A tyrosine on a helix of the bacterial ribosomal silencing factor RsfS sits at the heart of this binding site, offering a ring to lean on and a hydroxyl for hydrogen bonds. RsfS is our target, and the binder is a nanobody. Every structure and outcome here is computed, not measured in the lab.

Target sequence: MQGKALQDFVIDKIDDLKGQDIVTLDVKGKSSITDCMIICTGTSTRHVVSIANHVVQESRAAGLIPFGVEGENVADWVVVDLGDVIVHVMQEESRQLYELEKLWG

Starting nanobody: QVQLVESGGGLVQAGGSLRLSCAASGFTFEEYVVHWYRQAPGKEREWVAAIAPLSDTTHYADSVKGRFTISRDNAKNTVYLQMNSLKPEDTAVYYCNVSRLSPDGRIEDYWGQGTQVTVSA

This is the structural model for those sequences.
Amino acid sequence: MQGKALQDFVIDKIDDLKGQDIVTLDVKGKSSITDCMIICTGTSTRHVVSIANHVVQESRAAGLIPFGVEGENVADWVVVDLGDVIVHVMQEESRQLYELEKLWG
Amino acid sequence: QVQLVESGGGLVQAGGSLRLSCAASGFTFEEYVVHWYRQAPGKEREWVAAIAPLSDTTHYADSVKGRFTISRDNAKNTVYLQMNSLKPEDTAVYYCNVSRLSPDGRIEDYWGQGTQVTVSA
Repeated sequence: MQGKALQDFVIDKIDDLKGQDIVTLDVKGKSSITDCMIICTGTSTRHVVSIANHVVQESRAAGLIPFGVEGENVADWVVVDLGDVIVHVMQEESRQLYELEKLWG
Repeated sequence: QVQLVESGGGLVQAGGSLRLSCAASGFTFEEYVVHWYRQAPGKEREWVAAIAPLSDTTHYADSVKGRFTISRDNAKNTVYLQMNSLKPEDTAVYYCNVSRLSPDGRIEDYWGQGTQVTVSA
């Protein structure tokens, strides 16, 4: 599973747990390691972790082993690297602070 | 080689002011969030303030709102923390931290060595 199908899969899994404000960024030509960033908001640290874990578990169940998962440090930000897509699950404050959509959009 | 160097700490009386600086070498602040943290003896490290890379939007811990101001000078590759109306409870080692999503898709961060601020009664 790759490309648009992977994007649609990830969005669906974020929606399963009510992830908010889902944004998809085409980063071909800006990133050497992925084609797409998907960014969403969780309402708490627990919600952020739950969304990220759901994406990881459902990806594994679909035969796609994530290349990596990085935890949120002080920023409450979890990154799931699926290769063609990198998923960013963030609390609203961290999402506004890091400005990924402006830097990568 | 990437380095962060804090400066401007010292001893000051309550009610006084200090300005801390965090100067970067080996990289530029333009894409980084800059944080200030502090750690008092025997306590956990506490977040103080942050400034966004593009908008320069600032964020503060409640304990310092109205007294501290974070600012950024990209031309000098330096971030400042202006600390006014200092209190003895502001006594700590202050650290700057920079963080971004690197072009390689990893969360990248760097810490300075810290600068001591001591506020006497």

Numbering runs sequentially along each chain, not by an antibody scheme. The tyrosine is target Tyr98, initially hydrogen-bonded to the nanobody's His35 and Ser99. Of the three binding loops, CDR1 and CDR2 lie around target Leu97, Tyr98 and Glu99, while CDR3 reaches target Trp77 and His88. Each variant is built on and compared with the template, meaning the best design so far.

## Ser102Arg and Pro103Ile

Q: Would Ser102Arg with Pro103Ile in CDR3 tighten or loosen the grip on the target?

A: Loosen it, by prediction, so the template stays. Binder Ile103 settles against a largely hydrophobic patch, including target Ile33, Met37 and Trp104, whose edge proline only grazes. Binder Arg102 loses serine's faint contact with Trp104 and finds no steady partner. The added packing leaves the decline unexplained.

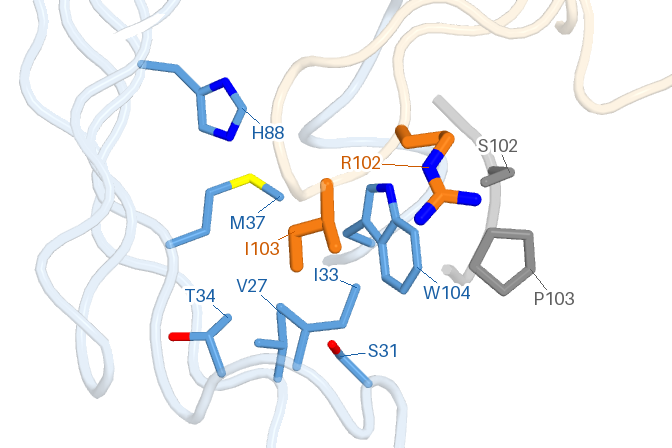
Ser102Arg and Pro103Ile near target Ile33, Met37 and Trp104, with the old binder laid onto the new pose, old side chains gray, new ones orange and target residues blue. Dashes in these pictures mark polar contacts in a single prediction; the description keeps to bonds found in a majority of the models.

## Ala52Ile and Arg106Lys

Q: How do Ala52Ile in CDR2 and Arg106Lys in CDR3 affect the bound state?

A: It is predicted to be greatly destabilised, and both edits are dropped. Binder Ala52 rests against target Leu97 and Glu99, while binder Arg106 has no lasting contact. The variant cannot be placed reliably. Isoleucine may crowd alanine's spot, though neither edit is tested alone.

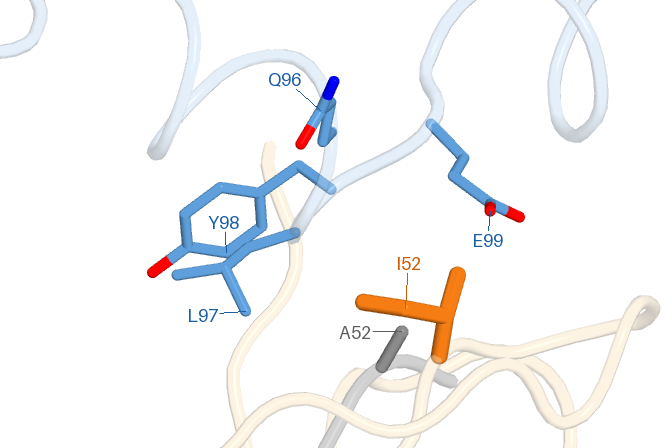
Ala52Ile beside target Gln96, Leu97, Tyr98 and Glu99.

## Arg100Gly and Gly105Phe

Q: Are Arg100Gly and Gly105Phe in CDR3 likely to strengthen binding?

A: Yes, the prediction improves, and this becomes the template. Where binder Gly105 only skims the surface, Phe105 nestles among target Ser31, Ile33, Thr34, Met37, Ile86 and Trp104, a natural home for an oily ring. Binder position 100 stays in light contact with target Tyr98. Binder Arg106 and Ile107 now reach target Glu70, while binder Ala52 eases away. Burying the ring and freeing the loop with glycine may both contribute.

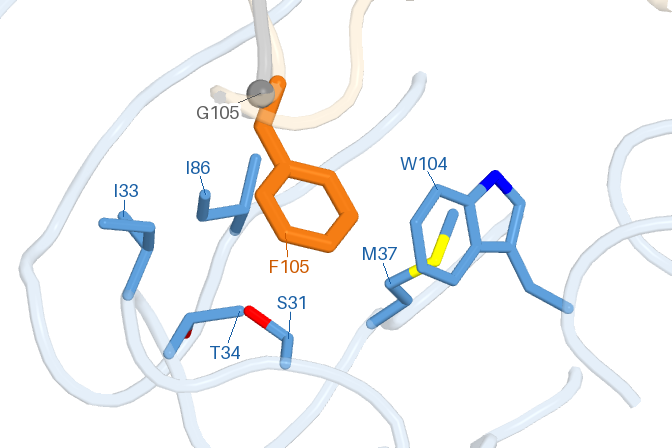
Gly105Phe among target Ile33, Met37, Ile86 and Trp104.

## Pro53Phe and Ser55Arg

Q: What should we expect Pro53Phe and Ser55Arg in CDR2 to do to binding strength?

A: Expect it to fall sharply, so the template stands. Binder Pro53 lies against target Glu99, and binder Ser55 hydrogen-bonds to it through backbone and side chain. With larger residues, no convincing pose emerges, perhaps because this turn must be compact to cradle the glutamate.

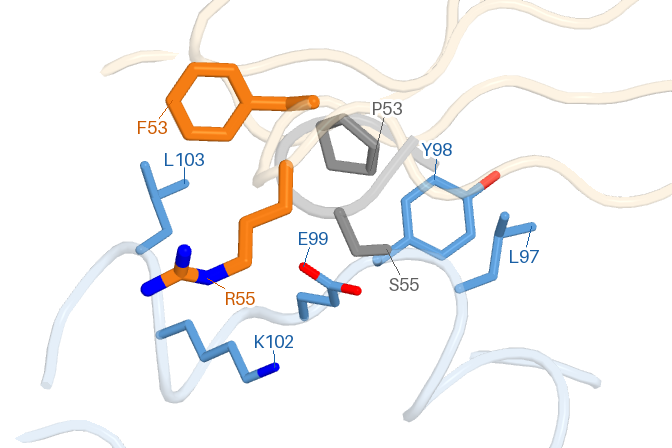
Pro53Phe and Ser55Arg near target Tyr98, Glu99 and Lys102.

## Asp104Leu

Q: What's Asp104Leu in CDR3 likely to do to binding?

A: Likely nothing, as computed, and the edit is not kept. Leucine rests on target Ile33, which aspartate only brushes, but this hydrophobic contact brings no evident benefit.

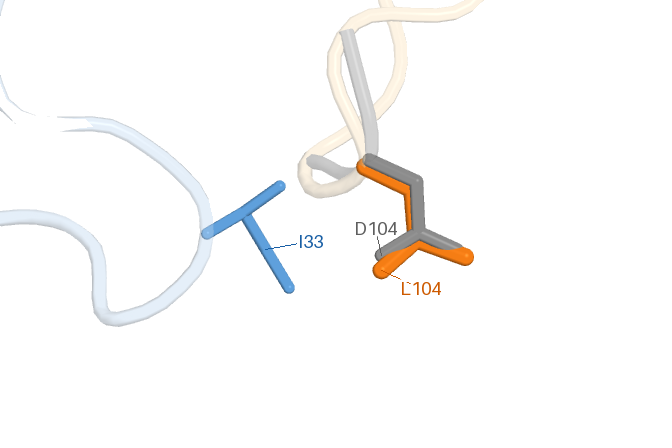
Asp104Leu beside target Ile33.

## His35Gly and Arg106Ala

Q: Would His35Gly in CDR1 with Arg106Ala in CDR3 tighten or loosen the grip?

A: The modelled grip loosens, and neither edit stays. Glycine gives up histidine's hydrogen bond to target Tyr98, and alanine forfeits arginine's salt bridge to target Glu70. Either loss could be responsible.

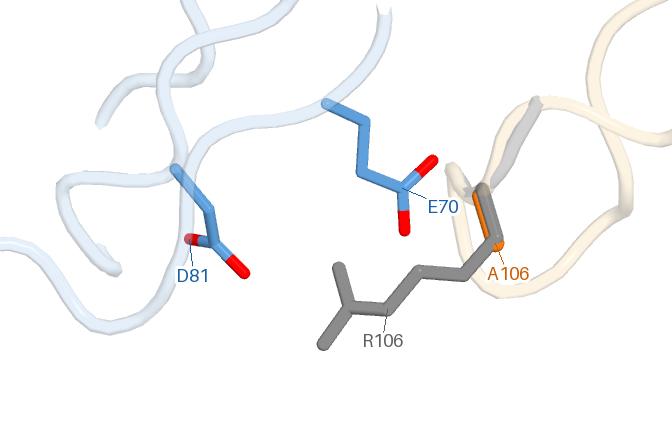
Arg106Ala near target Glu70 and Asp81.

## Leu54Arg

Q: What is the impact of Leu54Arg in CDR2 on the bound state?

A: The computed bound state is destabilised, so leucine stays. Binder Leu54 leans on target Lys102 and Leu103, its backbone hydrogen-bonded to target Glu99. Arginine keeps that bond and the Leu103 contact but loses Lys102, plausibly because positive charges repel.

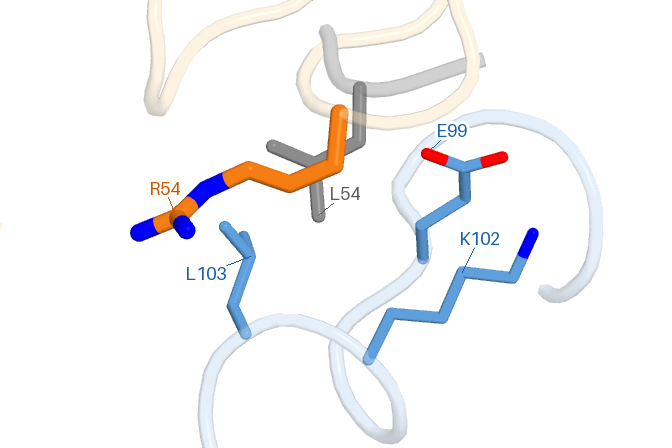
Leu54Arg beside target Glu99, Lys102 and Leu103.

## Ala52Ile and Leu54Val

Q: Are Ala52Ile and Leu54Val in CDR2 likely to strengthen binding?

A: No, predicted binding is far weaker, and the template holds. Alanine's light touch on target Leu97 and Glu99 and leucine's packing give way to an uncertain pose. Both variants containing Ala52Ile fare very badly, which suggests limited room there without proving it.

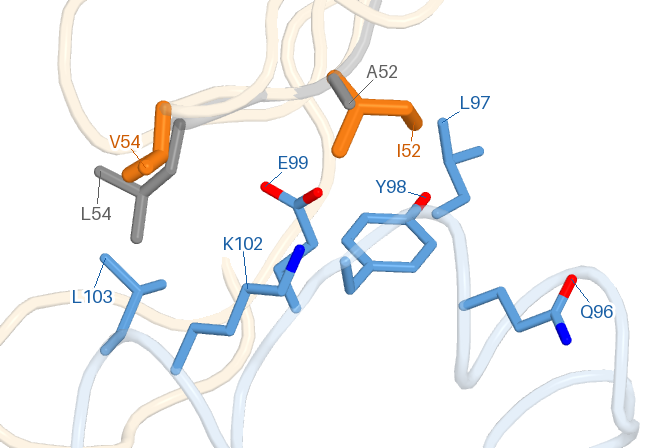
Ala52Ile and Leu54Val, laid onto the earlier design's pose, near target Leu97, Glu99, Lys102 and Leu103.

## Leu54Phe

Q: What, if anything, would you expect Leu54Phe to do to binding strength?

A: It is expected to weaken it, so leucine remains. Phenylalanine preserves the backbone bond to target Glu99 and the contact with Lys102, but lets go of target Leu103. Arginine loses the other neighbour, so leucine's advantage may be a shape that meets both.

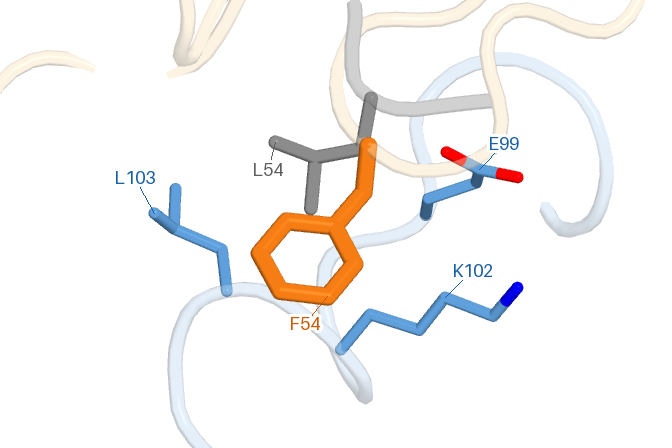
Leu54Phe beside target Glu99, Lys102 and Leu103.

## Leu54Asp and Phe105Thr

Q: What are Leu54Asp in CDR2 and Phe105Thr in CDR3 likely to do to binding?

A: Diminish it greatly, the prediction says, and both are discarded. A charged group replaces the leucine against target Leu103, and a small polar one replaces the ring against target Met37 and Trp104. No dependable pose remains, probably because hydrophobic packing is stripped from both loops.

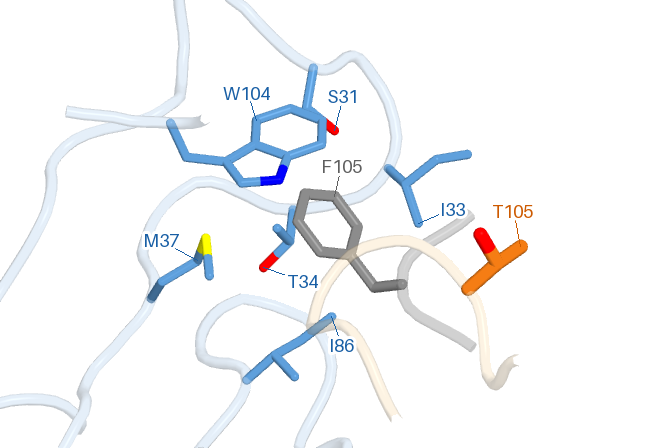
Phe105Thr, laid onto the earlier design's pose, among target Ile33, Met37, Ile86 and Trp104.

## Ser55Arg and Gly100Phe

Q: Would Ser55Arg in CDR2 with Gly100Phe in CDR3 tighten or loosen the grip?

A: Loosen it drastically in the prediction, leaving the template unchanged. Binder Ser55 hydrogen-bonds to target Glu99, and binder Gly100 grazes target Trp77 and Tyr98. Either spot may lack room for bulk, but the variant's placement is too uncertain to tell.

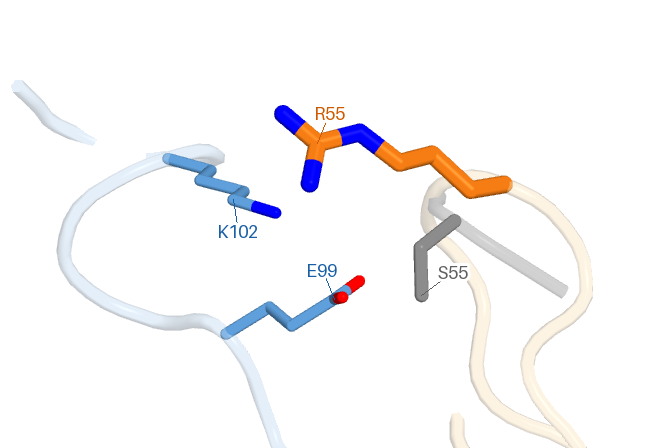
Ser55Arg, laid onto the earlier design's pose, near target Glu99 and Lys102.

## Phe105Tyr

Q: How would you characterise the effect of Phe105Tyr on the bound state?

A: It is modelled as less stable, so phenylalanine stays. Tyrosine occupies the same patch but loses target Ile33, and binder Arg106 no longer rests against target Glu70. The extra hydroxyl may sit poorly in these oily surroundings and nudge CDR3.

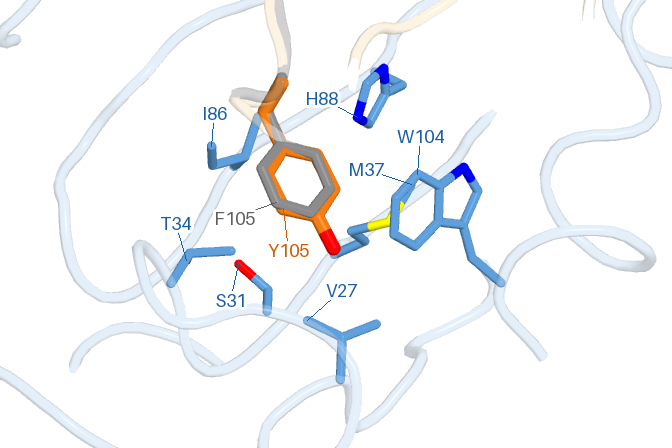
Phe105Tyr among target Met37, Ile86, His88 and Trp104.

## Arg106His

Q: Is Arg106His in CDR3 likely to strengthen binding?

A: Yes, predicted binding improves, and the edit joins the template. Histidine still lies against target Glu70 but trades the salt bridge for a hydrogen bond. A shorter, less flexible partner may suit this glutamate better than a long, charged one.

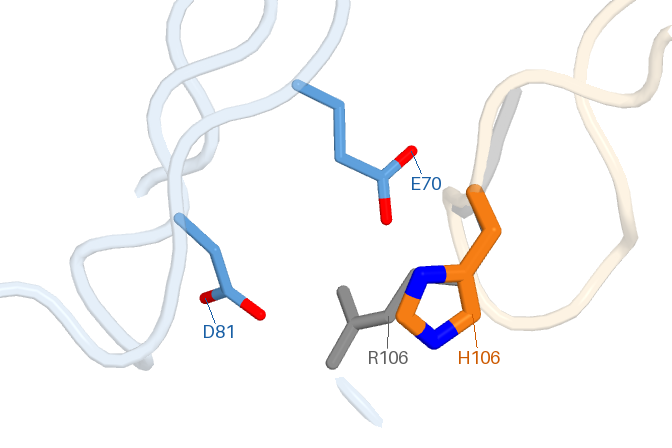
Arg106His near target Glu70 and Asp81.

## Glu31Leu and Thr57Val

Q: What should Glu31Leu in CDR1 and Thr57Val in CDR2 do to binding strength?

A: They are predicted to strengthen it, and both enter the template. Leucine replaces a charged side chain against target Leu103. Valine brushes target Gln96, Leu97 and Glu99, where threonine has no steady contact. Binder Pro53 gains packing with Leu103, and binder Leu54 with Glu99.

Meanwhile, binder His35 and Ser55 lose their hydrogen bonds to the target, and binder Asp56 approaches the like-charged Glu99. Better hydrophobic packing seems to outweigh those costs, though each edit's share is unknown.

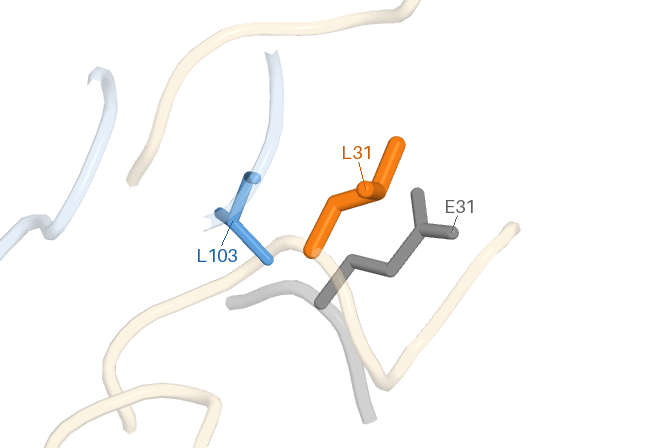
Glu31Leu beside target Leu103.

## Gly100Arg

Q: What's Gly100Arg, which restores the starting CDR3 residue, likely to do to binding?

A: Diminish it, as modelled, so glycine stays. Both residues only skim target Trp77 and Tyr98. The hydrogen bonds from binder His35 and Ser55 return, but binder Leu31 and Pro53 lose their packing on target Leu103, and Pro53 also on Tyr98. Glycine may therefore help indirectly, through how the nanobody sits.

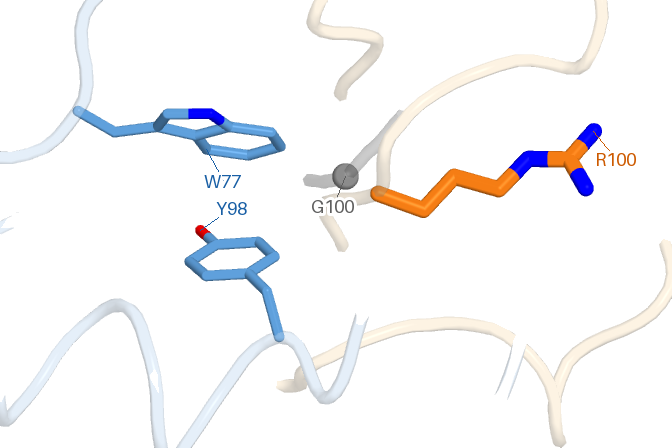
Gly100Arg near target Trp77 and Tyr98.

## Pro53Ser and Leu54Arg

Q: Would Pro53Ser with Leu54Arg in CDR2 tighten or loosen the grip?

A: The predicted grip is far looser, and neither edit is kept. Serine hydrogen-bonds to target Glu99 but surrenders proline's packing on target Tyr98, Glu99 and Leu103. Arginine merely grazes Glu99, losing leucine's backbone bond and its contacts with target Lys102 and Leu103. The new bond apparently cannot replace a snug turn.

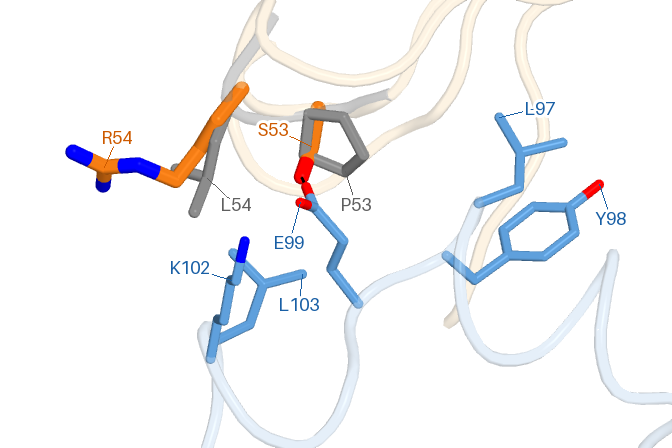
Pro53Ser and Leu54Arg near target Tyr98, Glu99, Lys102 and Leu103.

## What RsfS wants from a binder

The best design carries Glu31Leu, Thr57Val, Arg100Gly, Gly105Phe and Arg106His. It is predicted to bind far better than the start, with a confidently modelled interface.

Final nanobody: QVQLVESGGGLVQAGGSLRLSCAASGFTFELYVVHWYRQAPGKEREWVAAIAPLSDVTHYADSVKGRFTISRDNAKNTVYLQMNSLKPEDTAVYYCNVSGLSPDFHIEDYWGQGTQVTVSA

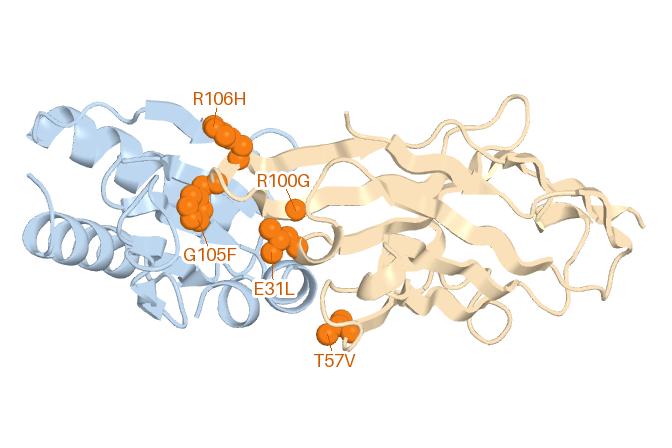
The final complex, with the target pale blue, the binder pale orange and side chains that differ from the start as orange spheres.

The predictions favor hydrophobic contact in two regions. Around target Leu97 to Leu103, the binder uses Leu31, Val33 and a compact turn of Ala52, Pro53 and Leu54, whose backbone bonds to target Glu99. In CDR3, Phe105 covers the patch around target Ile33, Met37 and Trp104, while binder Leu101 and Ile107, never varied, meet target Trp77. In support, the predictions prefer glycine to arginine at binder position 100, and histidine to arginine at 106, facing target Glu70. Binder Ser99 keeps its hydrogen bond to target Tyr98.

They disfavor arginine or phenylalanine at binder position 54 and tyrosine at 105. Bulk at 52, 53 or 55 also looks risky, although that evidence comes only from paired edits. On this surface, the predictions favor well-fitted nonpolar side chains, even at the price of some hydrogen bonds.